# Fitting a minibinder to Naegleria prefoldin subunit 1

How does a small protein grip a surface that is both oily and charged? On prefoldin subunit 1 from Naegleria, our target, helices display aromatic rings among arginines and glutamates. A binder has to cover those rings while leaving the nearby charges with partners or access to water.

Every structure and outcome here is a computational prediction, not a measurement.

The target sequence: MSTTATTAKAPIKTLTEDEELYVESESKLFELYKHRSNNITQAQLLEREKRMATLTFAELERLPEDTPTYKAIGRMYITKSKGSLKEDIGRNIEYCEAELKKLQETRTSILKRIEAEEENFRNIFQKIQQQKAGQQK

The starting binder, 71 residues long: DDDDDDDIDDLIQELFQLFEEAARSGDNEKIAELIEAAFELAEKVRDSPGSDDLMDIFIRASRAFRKLMSS

This is the structural model for those sequences.
Amino acid sequence: MSTTATTAKAPIKTLTEDEELYVESESKLFELYKHRSNNITQAQLLEREKRMATLTFAELERLPEDTPTYKAIGRMYITKSKGSLKEDIGRNIEYCEAELKKLQETRTSILKRIEAEEENFRNIFQKIQQQKAGQQK
Amino acid sequence: DDDDDDDIDDLIQELFQLFEEAARSGDNEKIAELIEAAFELAEKVRDSPGSDDLMDIFIRASRAFRKLMSS
Repeated sequence: MSTTATTAKAPIKTLTEDEELYVESESKLFELYKHRSNNITQAQLLEREKRMATLTFAELERLPEDTPTYKAIGRMYITKSKGSLKEDIGRNIEYCEAELKKLQETRTSILKRIEAEEENFRNIFQKIQQQKAGQQK
Repeated sequence: DDDDDDDIDDLIQELFQLFEEAARSGDNEKIAELIEAAFELAEKVRDSPGSDDLMDIFIRASRAFRKLMSS
């Protein structure tokens, strides 16, 4: 008999109100920084793909018009004209550029949210420091 | 031969060493100063392309802050 215990009886931590605000702000910053990191990583991948596609396009332009050209489909190759391949690669470049623009707009939004939440986090920190200084009197 | 990214990385590593030294000595006032410095450095890093530097700064500042709250 398999029993999934869904009832948790963890002791209640006695957190001050400011400690609760700190925990909430810490969680928000962690998620925002994670989103920033993922955004940067995705942008780097798309920039690399765009560079590779741009180089491939330039190499195709250097080939004579009658050069046999092929497109890979998995492990198979099919004949495809130079012009058709250039169109496919051009669309891929445009796709990368559009996605990079979306990622930049998102990154700007993420950075504004980070700035606001960092200010909130610093305010909580300063409030706790002032409370400790008052206790020394 | 430098560049701003290498200088920021050096500042981040120096900050982390100072956190460790303050933590070992139990110098809570120094830890508080370092938390403020960490968030000032985070402002400089926020727009940089270093993908994990901001997370690393935040993790260290948050751990130090938790230590201050518990003491």

Each step makes one or more swaps in the template, the best binder so far, and is judged against it.

## Helix 2 and the turn into helix 3

The first step combines E36M in helix 2, R46K in the following loop and P49M at the start of helix 3. The predicted loss is large, and the variant has no reliable placement on the target. In the template, Glu36 forms a salt bridge with the target's Arg122 and touches its Phe125. The binder's Arg46 pairs with target Glu118, lies along Leu111 and Glu115, and hydrogen-bonds through its backbone to Arg36. Pro49 has no steady partner. Disturbed charge pairs could be responsible, but the swaps cannot be judged separately, and all are dropped.

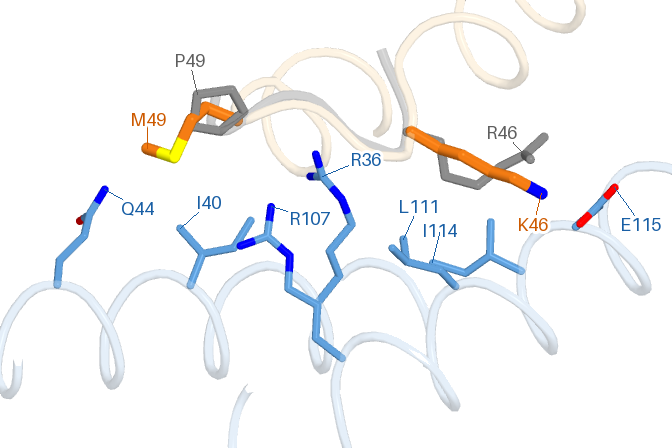
R46K and P49M laid onto the template's pose near target Arg36, Leu111 and Glu115, with old side chains gray, new ones orange and target residues blue. Each close-up shows one of several predicted models, with close polar atoms joined by dashes; the text goes by what most predictions agree on, which may be fewer bonds.

With A42S, in helix 2, the modelled interface improves. Alanine makes no consistent contact, whereas serine hydrogen-bonds to the target's Glu118. A small hydroxyl seems to give that carboxylate a partner at little cost in space. Ser42 joins the template.

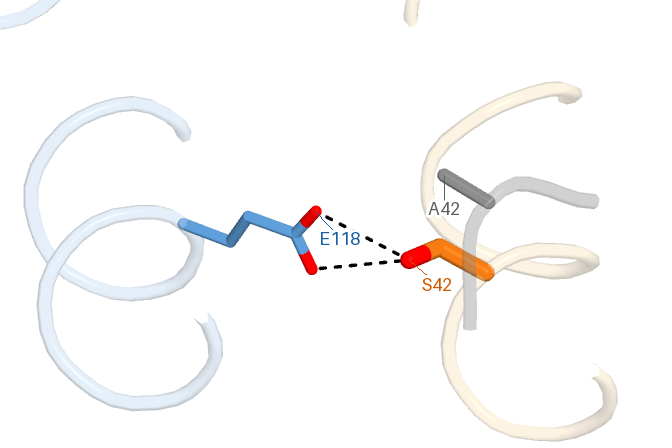
A42S beside target Glu118.

D52H, early in helix 3, makes predicted affinity fall sharply. The template's Asp52 forms a salt bridge with target Arg36, and the histidine variant finds no dependable pose. Histidine is bulkier and lacks the negative charge, so it probably cannot serve the arginine as aspartate does. Asp52 stays.

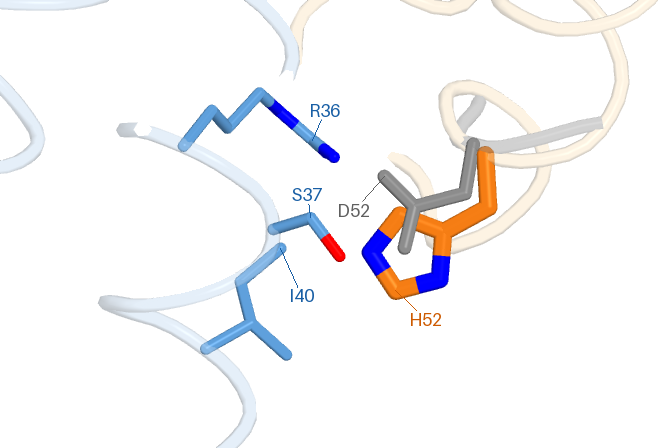
D52H overlaid on the template's pose, near target Arg36 and Ser37.

Back in helix 2, A32S is expected to hurt badly. Ala32 rests against the target's Phe125, and with serine the predicted binding arrangement becomes uncertain. The likely cost is pressing a water-loving hydroxyl against a nonpolar ring. The template keeps alanine.

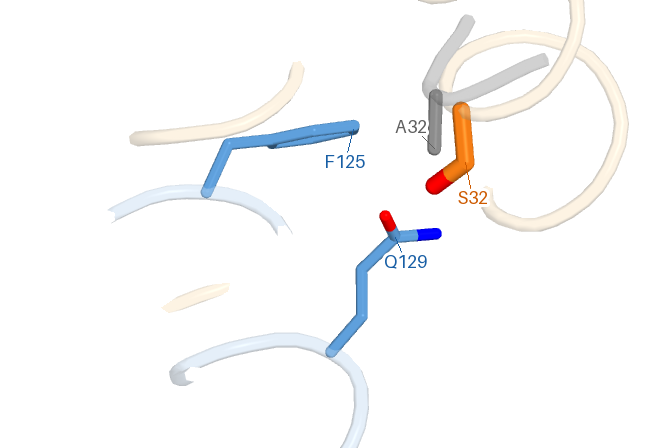
A32S near target Phe125 and Gln129.

## Around the target's Arg36 and Leu111

M55H, in helix 3, brings a predicted gain. Histidine touches the same target residues as methionine, Tyr33 and Arg36, while the salt bridge from binder Arg66 to target Glu26 disappears. These contacts do not explain the gain, although a flat, polar ring may suit tyrosine and arginine neighbors. His55 is carried forward.

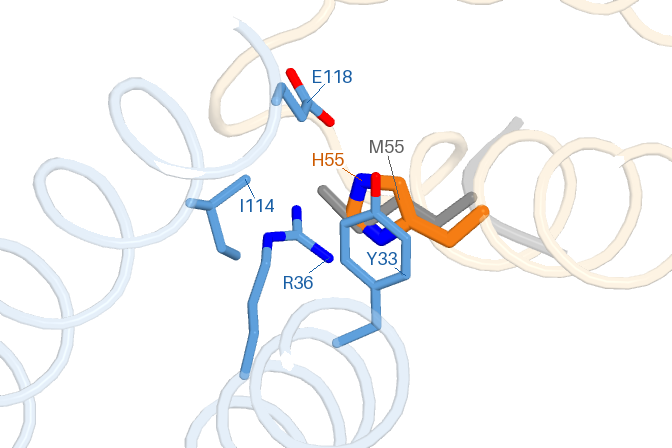
M55H with target Tyr33, Arg36, Ile114 and Glu118.

A turn earlier in that helix, S51Q causes the modelled interface to deteriorate. Serine only grazes target Arg36, while glutamine lies against it and adds a hydrogen bond. The binder's Arg66 also regains its salt bridge to target Glu26. However, the hydrogen bonds from binder Ser42 to target Glu118 and from binder Asp52 to target Ser37 are lost. The longer side chain may gain its hold by shifting its neighbors, and Ser51 remains.

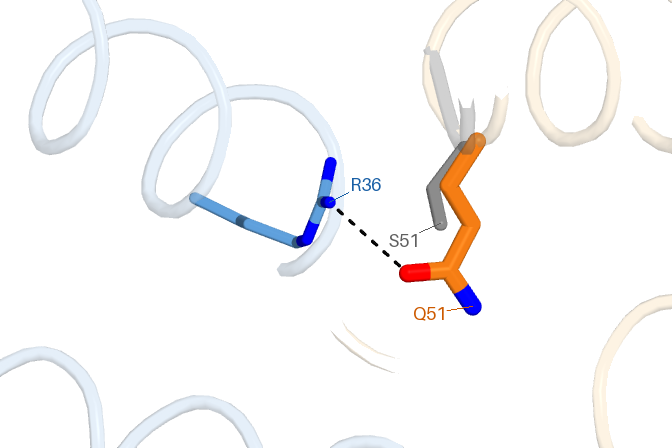
S51Q next to target Arg36.

Predicted affinity falls with D47L, in the loop. Aspartate touches the target's Leu111 and forms a salt bridge with its Arg107; leucine keeps only the Leu111 contact. A greasier side chain apparently does not make up for the missing carboxylate, so the swap is discarded.

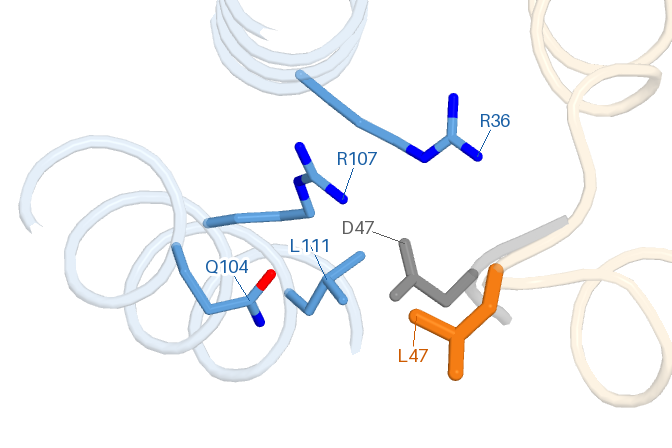
D47L near target Arg107 and Leu111.

## The aromatic patch and the loop

The next step makes F39L in helix 2, together with G50A and F65W in helix 3, and the modelled interface improves. Leu39 keeps phenylalanine's contacts with target Glu118, Phe121 and Arg122. Binder position 50 has no steady partner before or after, though alanine generally favors a helix more than glycine does. Trp65 retains target Tyr22 and Phe125, and its larger ring also reaches Ile128 and Gln129. That wider coverage is a plausible contributor, but no swap is tested alone. All three enter the template.

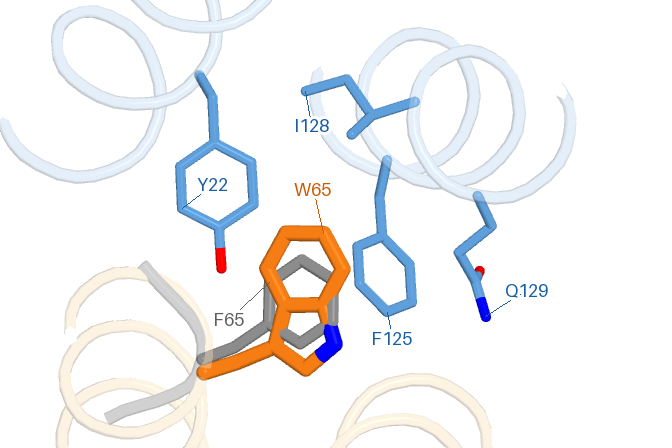
F65W among target Tyr22, Phe125, Ile128 and Gln129.

In the loop, D47Q produces a large predicted loss, and the binder can no longer be positioned with confidence. In this template Asp47 touches target Leu111 without a steady salt bridge, so a broken pair is not a sufficient explanation. Both leucine and glutamine do worse here, suggesting that aspartate's charge or its influence on loop shape matters. Asp47 is retained.

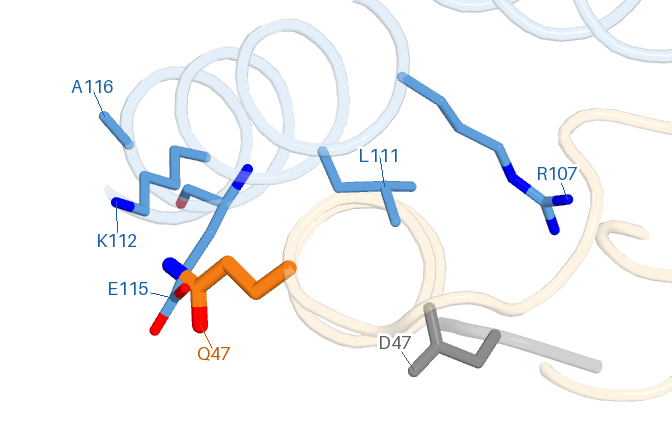
D47Q overlaid on the template's pose, near target Arg107, Leu111 and Glu115.

## Along helix 3

I59L leaves predicted affinity about where it was. Either isomer sits against the target's Phe30 and Tyr33, so the exact branching seems unimportant. Elsewhere, binder Met69 gains contact with target Glu19, and binder Arg63 loses its salt bridge to target Glu26. The template keeps Ile59.

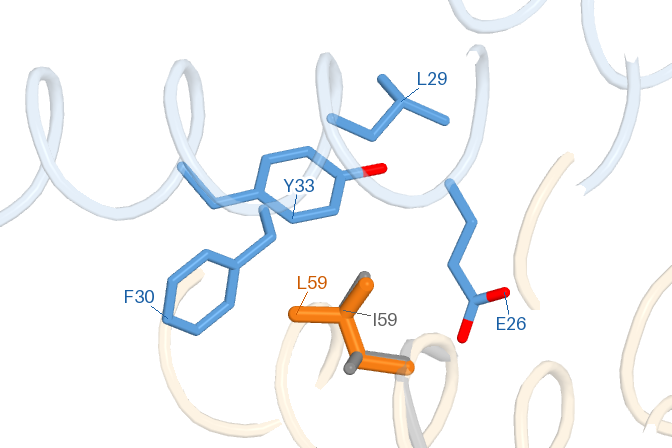
I59L with target Glu26, Leu29, Phe30 and Tyr33.

K67E, near the helix's far end, is expected neither to help nor to hurt. Neither side chain has a lasting contact with the target, which probably explains why reversing the charge matters so little. Lys67 stays.

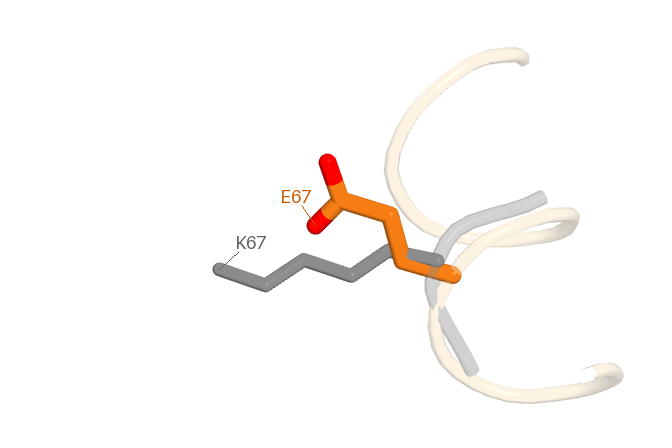
K67E, with no target residue close enough to draw.

For nearby M69K, the modelled interface deteriorates severely. Met69 lies against the target's Lys132, and the lysine variant has no trustworthy pose. Methionine can nestle along a lysine's hydrocarbon stem, whereas a second lysine brings a positive charge that may repel it. The swap is dropped.

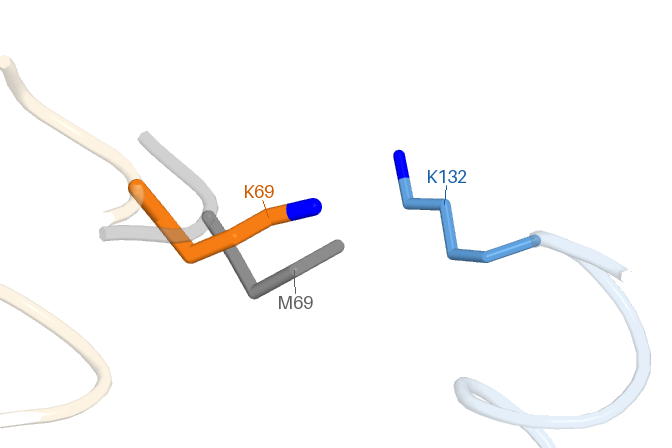
M69K overlaid on the template's pose, beside target Lys132.

In the middle of the helix, F58Y gives a predicted loss. Both rings touch target Leu29, Tyr33 and Phe121, so the contacts alone do not show why. The added hydroxyl may be crowded or poorly hydrated in this hydrophobic setting. Phe58 remains.

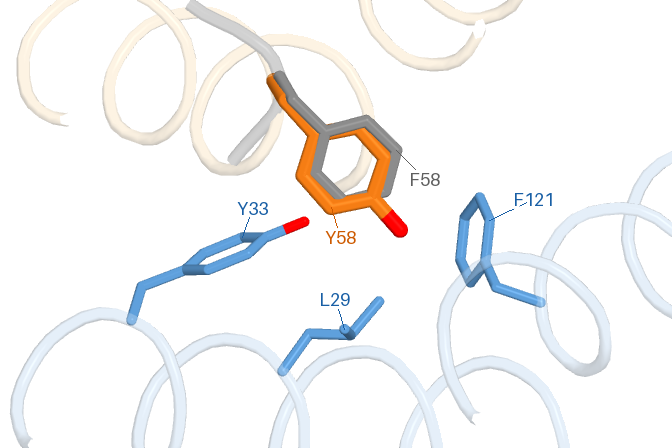
F58Y among target Leu29, Tyr33 and Phe121.

At the start of the helix, P49D makes no appreciable difference to the modelled interface. Proline has no steady partner, and aspartate merely brushes target Arg36, apparently too lightly for their opposite charges to pay off. The template keeps proline.

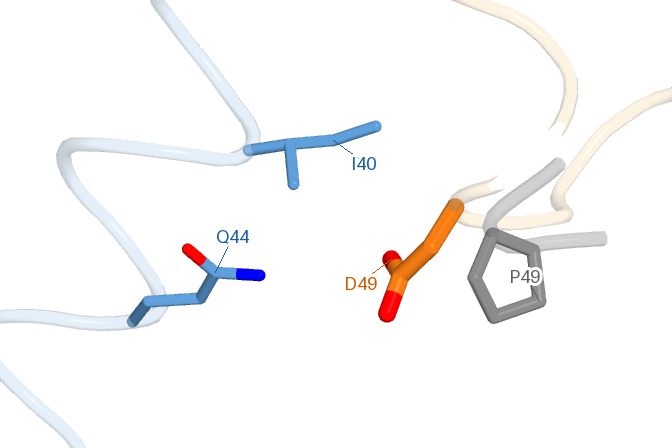
P49D near target Ile40 and Gln44.

Predicted affinity holds steady with R66Q, toward the other end. Glutamine, like arginine, lies against the target's Tyr22 and Val23. In this template the position seems to contribute through its stem more than its charge. Arg66 is kept.

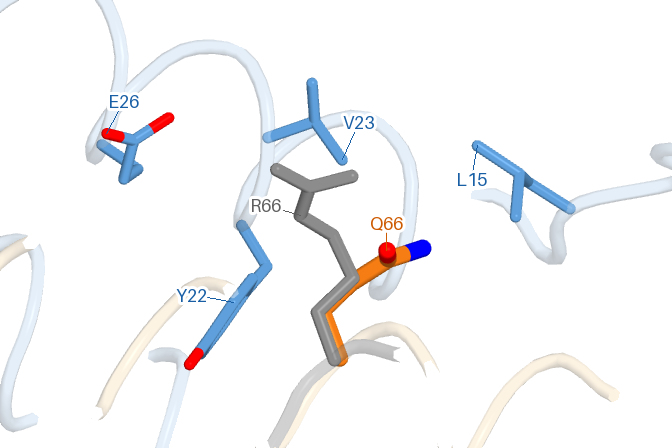
R66Q with target Leu15, Tyr22, Val23 and Glu26.

F58L, mid-helix, also comes out roughly level in predicted binding. Leucine keeps target Tyr33 but loses Leu29 and Phe121, while the binder's Ile59 picks up Leu29, perhaps compensating. Taken with the tyrosine result, this suggests that position 58 accepts a smaller nonpolar group more readily than a larger, polar-tipped one. The template is unchanged.

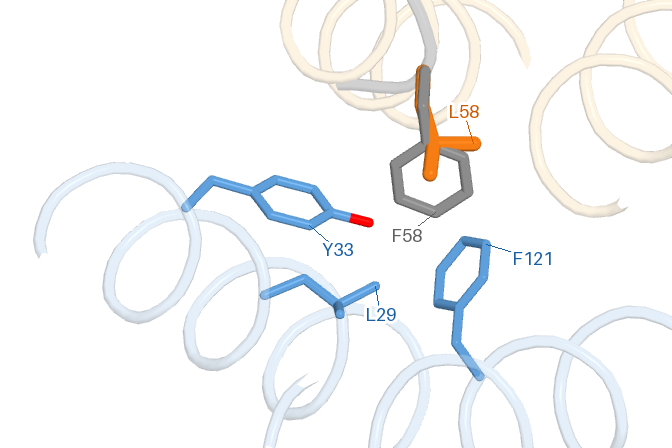
F58L among target Leu29, Tyr33 and Phe121.

## What this target wants

The best design carries F39L, A42S, G50A, M55H and F65W. Its modelled interface is confidently placed and much improved over the start.

Its sequence: DDDDDDDIDDLIQELFQLFEEAARSGDNEKIAELIEAALELSEKVRDSPASDDLHDIFIRASRAWRKLMSS

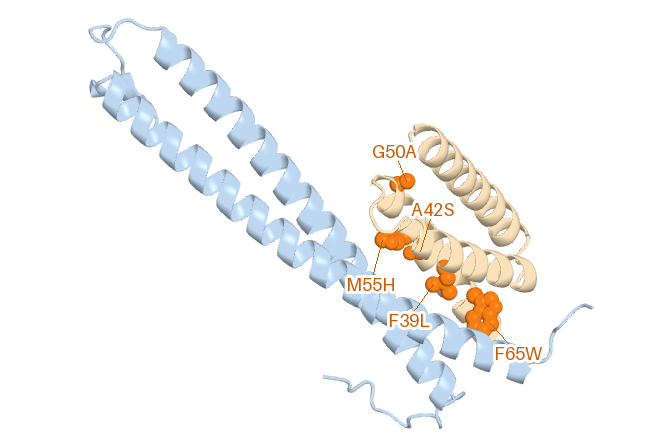
The whole final complex, with the target pale blue, the binder pale orange and side chains that differ from the start as orange spheres.

The predictions favor nonpolar cover for the target's aromatic rings. Binder Ala32 and Ile35 meet target Phe125, Leu39 meets Phe121, and Trp65 spans Tyr22 and Phe125, though Leu39 and Trp65 are supported only as part of a combined change. Binder positions 58 and 59, against target Tyr33 and its neighbors, suit hydrophobic side chains, with leucine tolerated at either. Uncharged Met69 suits target Lys132.

They also favor well-placed polar partners. Binder Ser42 and Arg46 engage target Glu118, while Asp52 and His55 flank target Arg36, and the binder's loop does best with aspartate at 47. Binder Glu43 pairs with target Arg122, and Ser62 and Arg63 with target Glu26, although those positions go untested. The swaps at binder positions 49, 66 and 67 are tolerated.

The predictions argue against a hydroxyl at binder position 32 or 58, lysine at 69, glutamine at 51, and giving up the aspartate at 47 or 52. A new hydrogen bond looks most useful when it leaves the surrounding ones intact.